The starting design is an antibody Fv set against a STAS domain protein from Methanoregulaceae.

Target: MELQCENRGEIRVVRVSGRIDSSNADEFSRDIRRVITGGSRQLLLDFAGVPYINSAGLRAVLVAAKSLKMPGDRCVICGLSPEVKEIFELAGFMNILRTYPSVDDAITHW

Starting design: VH: QVQLVQSGAEVRKPGASTKVSCKASGYTFTGYTMHWVRQAPGQGLEWMGIIFPLIGIATYAQKLQGRVTMTRDTSTSTVYMELSSLRSEDTAVYYCARNLGKNEFGGLILAYWGQGTLVTVSS VL: QSVLTQPSSVSGTPGQRVTISCSGSSSNIGRDAVNWYQQLPGTAPKLLIYGNNNRPSGVPDRFSGSKSGTSASLAISGLQSEDEADYYCAASDNSGFSGVFGGGTKLTVL

In silico complex, binder last:
């Protein structure tokens, strides 16, 4: 599991590649938290390179998003595969999260 | 049919804790977020937090962070809200409420509500 | 003052149309959907409108919602005595993982 970061204006785009499971969920959470503590308050998580996520990975996503607690902070997810999207649905994440098909779509609707 | 049945009214002294339960039925418990909302007498609604029953993680309103804990028991389809270090301003009706479910909007779409639990904090 | 601002009260007579406003900001209503709740005296709140303008099953079509910019409005046409209640708008506040209610509006049917 690897992260690749870029800026699109004030939006920090974090491209996630590889599986997110119990073996790397803590590292994922720490890496995202470093992006946020580095000043990024407009966060886009691009999951296009993520073929699988389990409950430990879902926990890491929530922990990371929870650290964005100021008014106007935002965390958005894009690029969910059908399989990963189903996992998000089963866990109730689609109750609260807005997701988009791609980075460009997410930025257009920011 | 979706039902949320809460535990009964409580009276507590300042500095104590209270734990309110909300038993869910009529749907797949782990598939929907559960929220807690309180209402002080004569006042408006205040969102307290959200729990994801599948993974057991919760997030809380900033004002209540450090005093509130939300948990669940998937074997009994029950969520709990515990509020510690009680003050008189915590006197309120406490509601559990289930999210509508999958939708493109997100946020506070609370389609099903418990009957409410009055918690009175008096000295 | 609440993050979402509503008038403290509105009134109308049976058969009239009344509106209840909800003012927010670019960080909430300006980008997130608005939901509305009705609370009859002595009862739990009830979801009335979600996603700006959608009615759940069982809500009469005389209730409607709209949103423009950073403001939202609930309209009640054909006002009836049983519409006398408190009405709350709600929106996401922090990164979509938290929520906020407006201060509430007491509707009196004269």
């Amino acid at each position: 599991m690897e992260l690749q970061c870029e800026n699109r204006g004030e939006i920090r785009v974090v491209r996630v590649s590889g599986r997110i499971d119990s073996s790397n969920a803590d590292e994922f959470s720490r890496d995202i938290r470093r992006v946020i503590t580095g000043g990024s308050r407009q966060l886009l998580l691009d999951f296009a390179g993520v073929p699988y996520i389990n409950s430990a990975g879902l926990r890491a996503v929530l922990v990371a998003a929870k650290s964005l607690k100021m008014p106007g902070d935002r965390c958005v997810i894009c690029g969910l595969s059908p399989e990963v999207k189903e996992i998000f649905e089963l866990a109730g994440f689609m109750n609260i999260l807005r997701t988009y098909p791609s980075v460009d779509d997410a930025i257009t609707h920011w | 049919q979706v039902q949320l049945v809460q535990s009964g009214a409580e009276v507590r002294k300042p500095g104590a804790s209270t734990k309110v339960s909300c038993k869910a039925s009529g749907y797949t418990f782990t598939g929907y977020t559960m929220h807690w909302v309180r209402q002080a007498p004569g006042q408006g609604l205040e969102w307290m937090g959200i729990i994801f029953p599948l993974i057991g993680i919760a997030t809380y309103a900033q004002k209540l962070q450090g005093r509130v804990t939300m948990t669940r028991d998937t074997s009994t389809s029950t969520v709990y809200m515990e509020l510690s270090s009680l003050r008189s301003e915590d006197t309120a009706v406490y509601y559990c409420a289930r999210n509508l479910g999958k939708n493109e909007f997100g946020g506070l779409i609370l389609a099903y509500w418990g009957q409410g639990t009055l918690v009175t904090v008096s000295s | 003052q609440s993050v979402l601002t509503q008038p403290s009260s509105v009134s109308g007579t049976p058969g009239q149309r009344v509106t209840i406003s909800c003012s927010g900001s670019s960080s909430n209503i300006g980008r997130d959907a608005v939901n509305w709740y009705q609370q009859l005296p002595g009862t739990a709140p009830k979801l009335l409108i979600y996603g700006n303008n959608n009615r759940p099953s069982g809500v009469p079509d005389r209730f409607s919602g709209s949103k423009s910019g950073t403001s939202a409005s609930l309209a009640i046409s054909g006002l009836q005595s049983e519409d006398e209640a408190d009405y709350y708008c709600a929106a996401s506040d922090n990164s979509g993982f938290s929520g906020v209610f407006g201060g509430g509006t007491k509707l009196t049917v004269l």

Residues are numbered sequentially along each chain, with no antibody scheme. Heavy-chain CDR-H2 lies against a helical face of the target around L62 and the nearby loop at F93. CDR-H3 reaches target E89, M94 and N95, while the light chain meets target A65, K69 and R74. All structures and binding effects here are computed, and none has been tested experimentally.

In CDR-H3, heavy-chain K102 forms a salt bridge with target E89 and rests on M94, while G107 grazes target N95 and I96. Is K102->R/G107->I a favourable change? Yes, it is predicted to be, and this variant becomes the current lead. R102 only brushes the target, but I107 packs against target I96. Added hydrophobic contact may help, though neither mutation is tested alone.

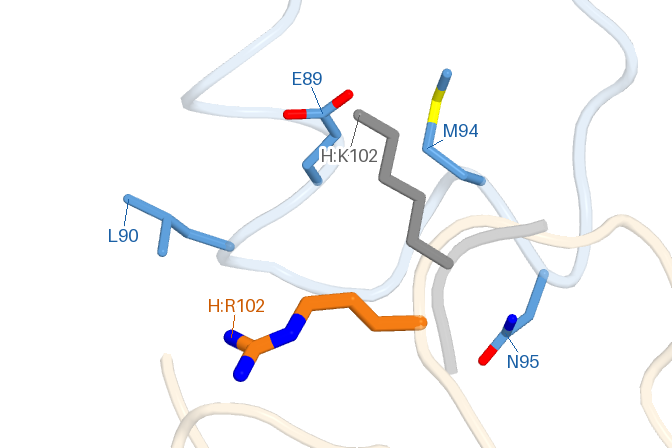
Heavy-chain K102->R near target E89, L90, M94 and N95, with the old side chain gray, the new one orange and target residues blue. The close-ups each come from a single predicted structure, whose polar contacts are dashed; the text follows the consensus of the predictions, so the two can differ.

Heavy-chain F52 nestles among target L62, G92, F93 and I96, and light-chain R31 leans on the similarly charged target R74. Does heavy-chain F52->Q/light-chain R31->F bind worse than the current lead? Yes, far worse in the prediction. F31 stays against target R74, and Q52 hydrogen-bonds to the target A91 backbone, but it loses L62 and I96 and the pose shifts. A polar amide probably suits this oily patch poorly.

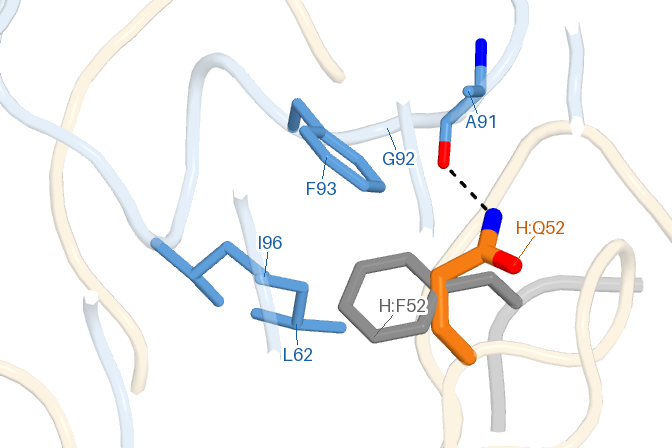
Heavy-chain F52->Q among target L62, A91, G92, F93 and I96.

Heavy-chain R102 lightly touches target E89, L90, M94 and N95. Should R102->V be a priority to make? No, predicted binding falls sharply. Valine packs against target M94, but heavy-chain G101 and E104 lose their backbone hydrogen bonds to target N95, suggesting a disturbed loop.

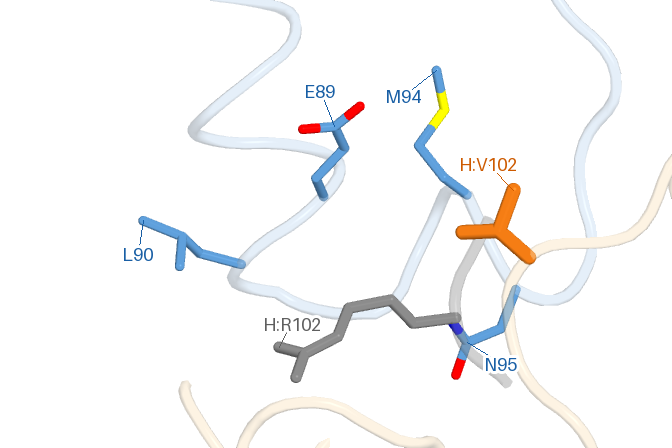
Heavy-chain R102->V beside target E89, L90, M94 and N95.

Heavy-chain G101 and G106 both hydrogen-bond to target N95 through their backbones. Should we expect G101->A/G106->I to improve the binder? No, expect a steep decline. The model finds no reliable way to seat this variant. One or both positions may need glycine's small size or backbone freedom.

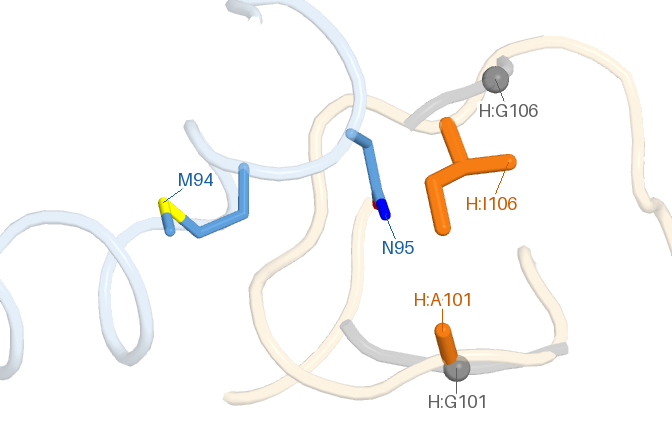
Heavy-chain G101->A/G106->I, laid onto the earlier design's pose, near target M94 and N95.

Heavy-chain N99 sits against target N95 and hydrogen-bonds to it. Does N99->Q enhance affinity, reduce it or leave it alone? It enhances predicted affinity, and the current lead takes on Q99. The longer amide still lies against target N95, with no new contact to explain the gain.

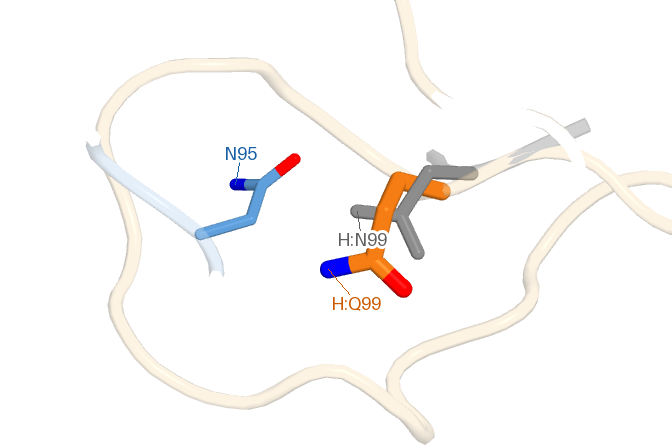
Heavy-chain N99->Q beside target N95.

In CDR-L3, light-chain D93 just reaches target P71, and G96 skims target I96. How does D93->Q/G96->A rank against the current lead? About level in predicted binding, so neither mutation is kept. A96 packs against target I96 to no evident benefit, and Q93 finds no lasting partner.

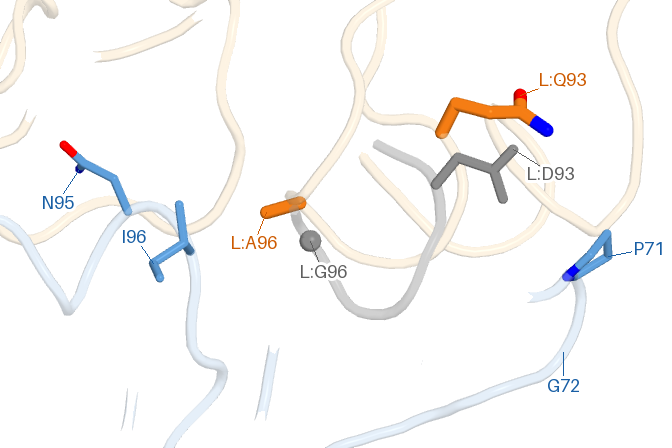
Light-chain D93->Q/G96->A near target P71, G72, N95 and I96.

Heavy-chain I57 contacts target R59 and L62, while light-chain F97 spans target L62, A65, K66, I96 and L97. Would heavy-chain I57->F/light-chain F97->L be favourable for binding? Yes, the prediction favours it, and both mutations join the current lead. F57 covers target L62, V63 and K66, the new leucine keeps A65 and K66, and heavy-chain I50 now meets target I96. Moving aromatic bulk between the chains may fit this helix better.

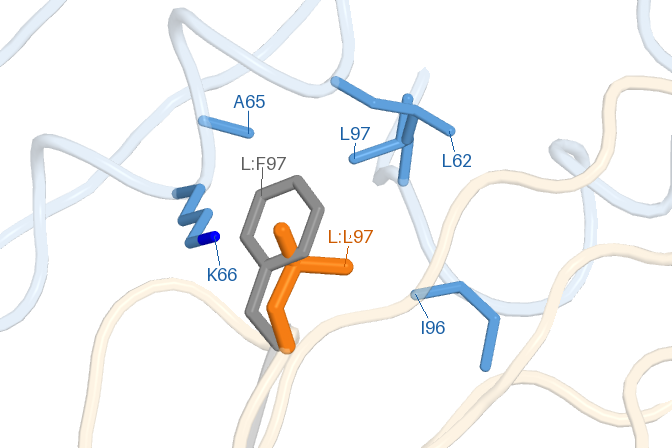
Light-chain F97->L among target L62, A65, K66, I96 and L97.

Heavy-chain F105 lies along target N95, I96, L97 and R98. Is the F105->P variant a poorer binder than the current lead? Yes, it is predicted to be worse. Proline only glances off target N95 and R98, and is probably too compact to cover this stretch.

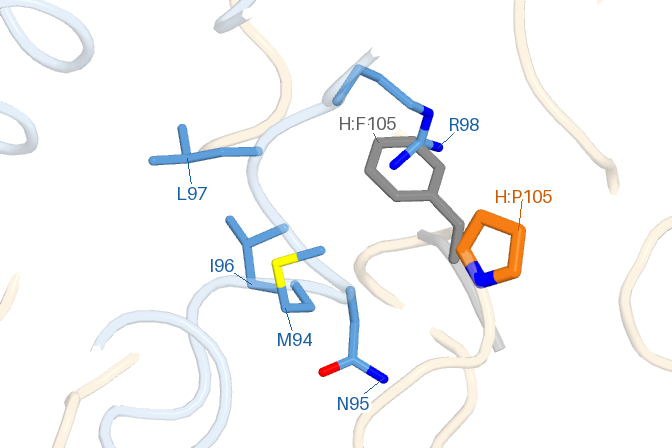
Heavy-chain F105->P beside target M94, N95, I96, L97 and R98.

Heavy-chain G31 hovers by target E89, L90 and G92. Light-chain R31 hydrogen-bonds to the backbone of target G72 and D73 and rests against R74. Does heavy-chain G31->L/light-chain R31->L deserve priority? Not particularly, since predicted binding is about unchanged, and the current lead stays. The heavy-chain leucine packs against target L90, and the light-chain one keeps R74. New packing and relief of charge repulsion may offset the lost hydrogen bonds.

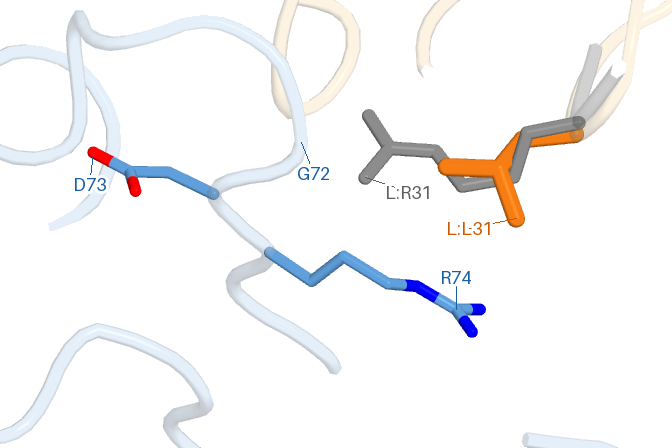
Light-chain R31->L beside target G72, D73 and R74.

In the current lead, heavy-chain R102 hydrogen-bonds to the target E89 backbone and, through its own backbone, to N95. Light-chain G96 skims target I96. If we introduce heavy-chain R102->P/light-chain G96->L, should binding improve? No, a decline is expected. The leucine reaches target I96 and the proline keeps the N95 bond, but the bond to E89 disappears, which may contribute.

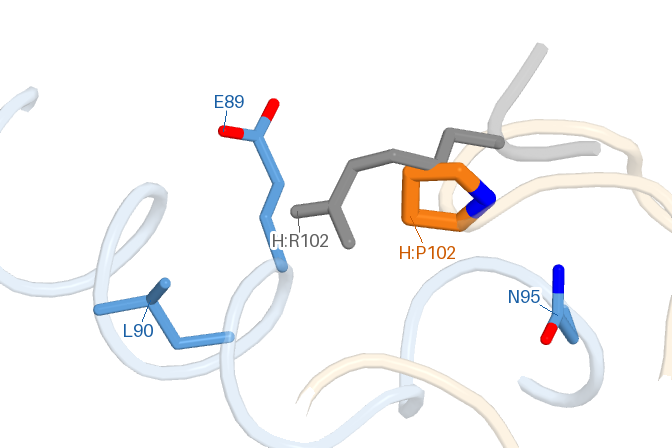
Heavy-chain R102->P near target E89, L90 and N95.

Light-chain L97 rests on target A65 and K66. Is L97->T affinity-enhancing, affinity-reducing or neutral? Affinity-reducing, by prediction. Threonine touches target A65 and I96 but gives up K66, and heavy-chain I50 loses target I96. A shorter, more polar side chain seems to fill this space less well.

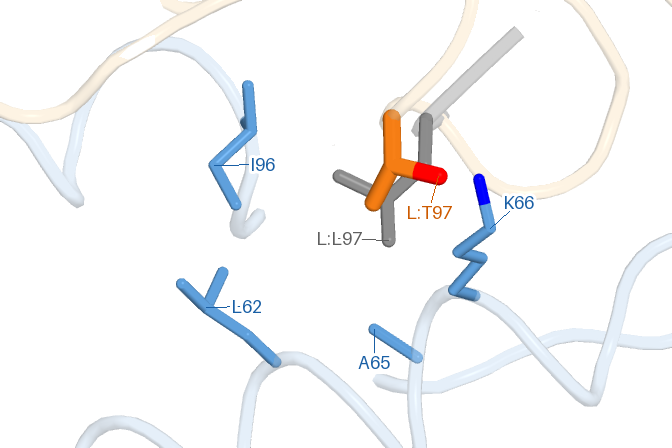
Light-chain L97->T among target L62, A65, K66 and I96.

With heavy-chain R102 bonded to target E89 and N95, and light-chain L97 on target A65 and K66, where does heavy-chain R102->Y/light-chain L97->F rank? Far below the current lead in modelled binding. F97 regains its broad contacts, but Y102 lacks the bond to target E89, and heavy-chain G101 and E104 lose theirs to target N95. The resemblance to the valine variant points toward heavy-chain position 102, although F97 may share the cost.

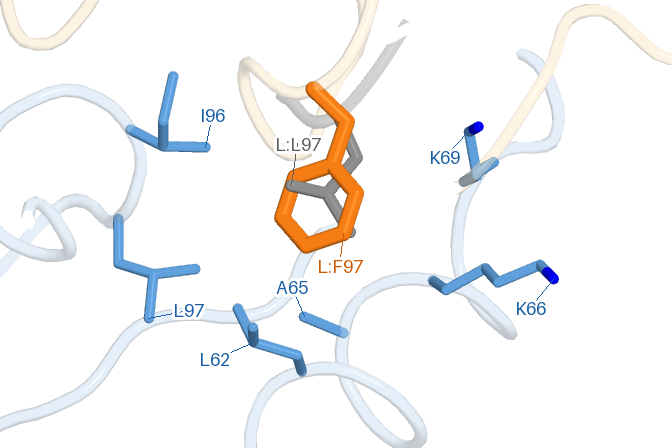
Light-chain L97->F among target L62, A65, K66, K69, I96 and L97.

Heavy-chain L54 in CDR-H2 packs against target A91. Could L54->H be a favourable mutation? No, it is predicted to be strongly unfavourable. Histidine still touches target A91, while light-chain contacts with target K69, D73 and R74 drop away. The polar ring may unsettle the fit, but the local contacts do not explain so large a loss.

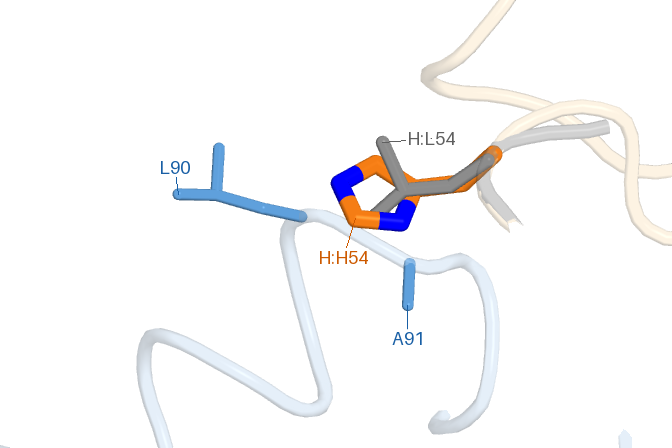
Heavy-chain L54->H beside target L90 and A91.

Heavy-chain I55 tucks among target S55, L58, R59 and F93, with a backbone hydrogen bond to R59. Is I55->D worse than the current lead? Yes, its predicted binding is much worse, and no dependable bound arrangement emerges. Even with target R59 nearby, burying a carboxylate beside L58 and F93 is probably costly.

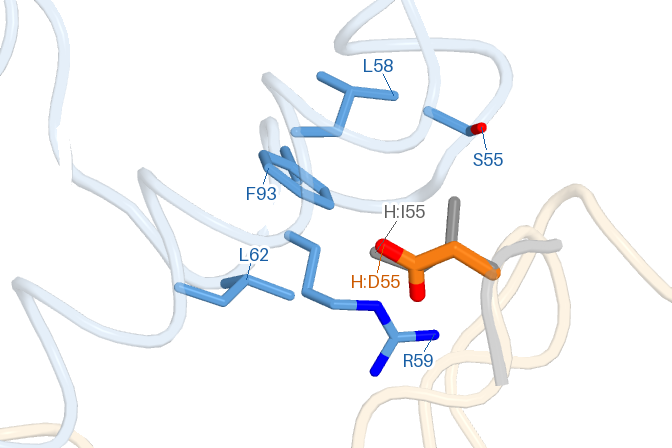
Heavy-chain I55->D, laid onto the earlier design's pose, among target S55, L58, R59, L62 and F93.

Light-chain D93 is at the edge of target P71, and L97 contacts target A65 and K66. Should we put D93->W/L97->S high on the list to make? No, computed binding falls. W93 makes no stable contact, and S97 hardly reaches target K66. As with threonine, lost hydrophobic bulk at light-chain position 97 is a likely cause.

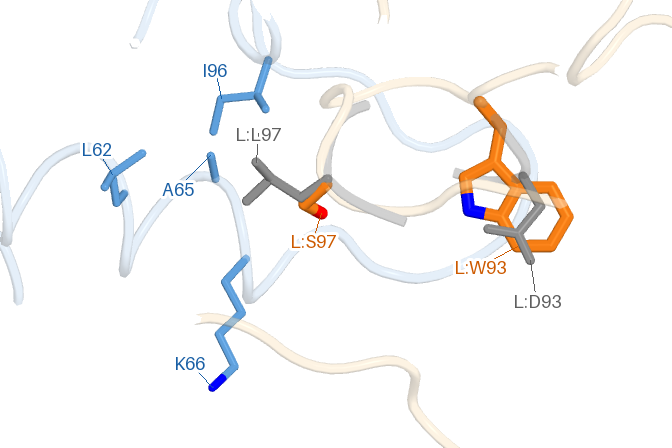
Light-chain D93->W/L97->S, with target L62, A65, K66 and I96.

Heavy-chain F105 covers target N95 through R98. Can we expect an improvement from F105->R? No, expect weaker binding. Arginine keeps much of the packing but loses target L97 and brings positive charge close to target R98. Together with the proline result, this suggests a preference for a large, uncharged side chain.

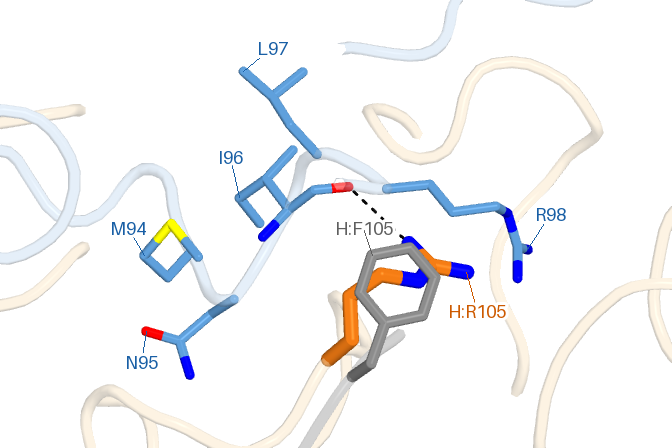
Heavy-chain F105->R beside target M94, N95, I96, L97 and R98.

Heavy-chain I107 now makes only light contact with target I96. How should I107->Y be classed for affinity? As reducing it, in the model. Tyrosine packs more fully against target I96, but heavy-chain F105 loses target N95, and light-chain R31 loses contacts at target G72 and D73. The larger ring may displace its neighbours.

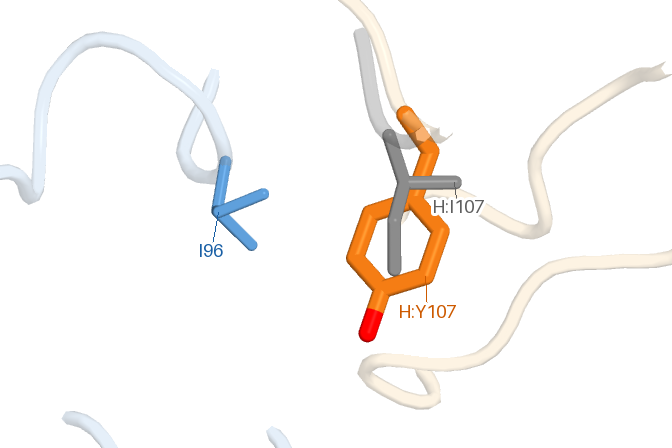
Heavy-chain I107->Y beside target I96.

The best design overall carries heavy-chain I57->F/N99->Q/K102->R/G107->I and light-chain F97->L. It is predicted to bind far better than the start, with a confidently modelled interface.

Final design: VH: QVQLVQSGAEVRKPGASTKVSCKASGYTFTGYTMHWVRQAPGQGLEWMGIIFPLIGFATYAQKLQGRVTMTRDTSTSTVYMELSSLRSEDTAVYYCARQLGRNEFGILILAYWGQGTLVTVSS VL: QSVLTQPSSVSGTPGQRVTISCSGSSSNIGRDAVNWYQQLPGTAPKLLIYGNNNRPSGVPDRFSGSKSGTSASLAISGLQSEDEADYYCAASDNSGLSGVFGGGTKLTVL

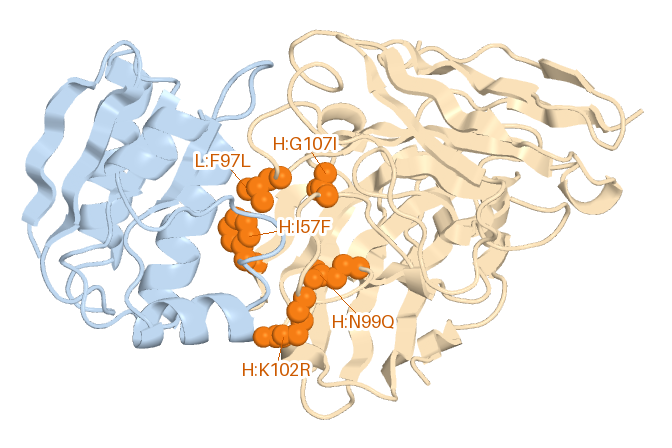
The final complex, with the target pale blue, the binder pale orange and side chains that differ from the start as orange spheres.

Against this target, the predictions favour hydrophobic cover over L58, L62, A91, F93 and I96, supplied by heavy-chain F52, L54 and I55. Along the target helix from L62 to K66, they favour heavy-chain F57 paired with light-chain L97. Target N95 is the polar anchor, held by heavy-chain Q99 and the CDR-H3 backbone. That loop fares best with glycines at 101 and 106, arginine at 102, phenylalanine at 105 and isoleucine at 107.

The predictions disfavour polar or charged replacements in the CDR-H2 patch, small polar residues at light-chain 97, positive charge at heavy-chain 105, and mutations that loosen the backbone bonds to target N95. Light-chain positions 31, 93 and 96 appear more tolerant, though they are only varied alongside other mutations.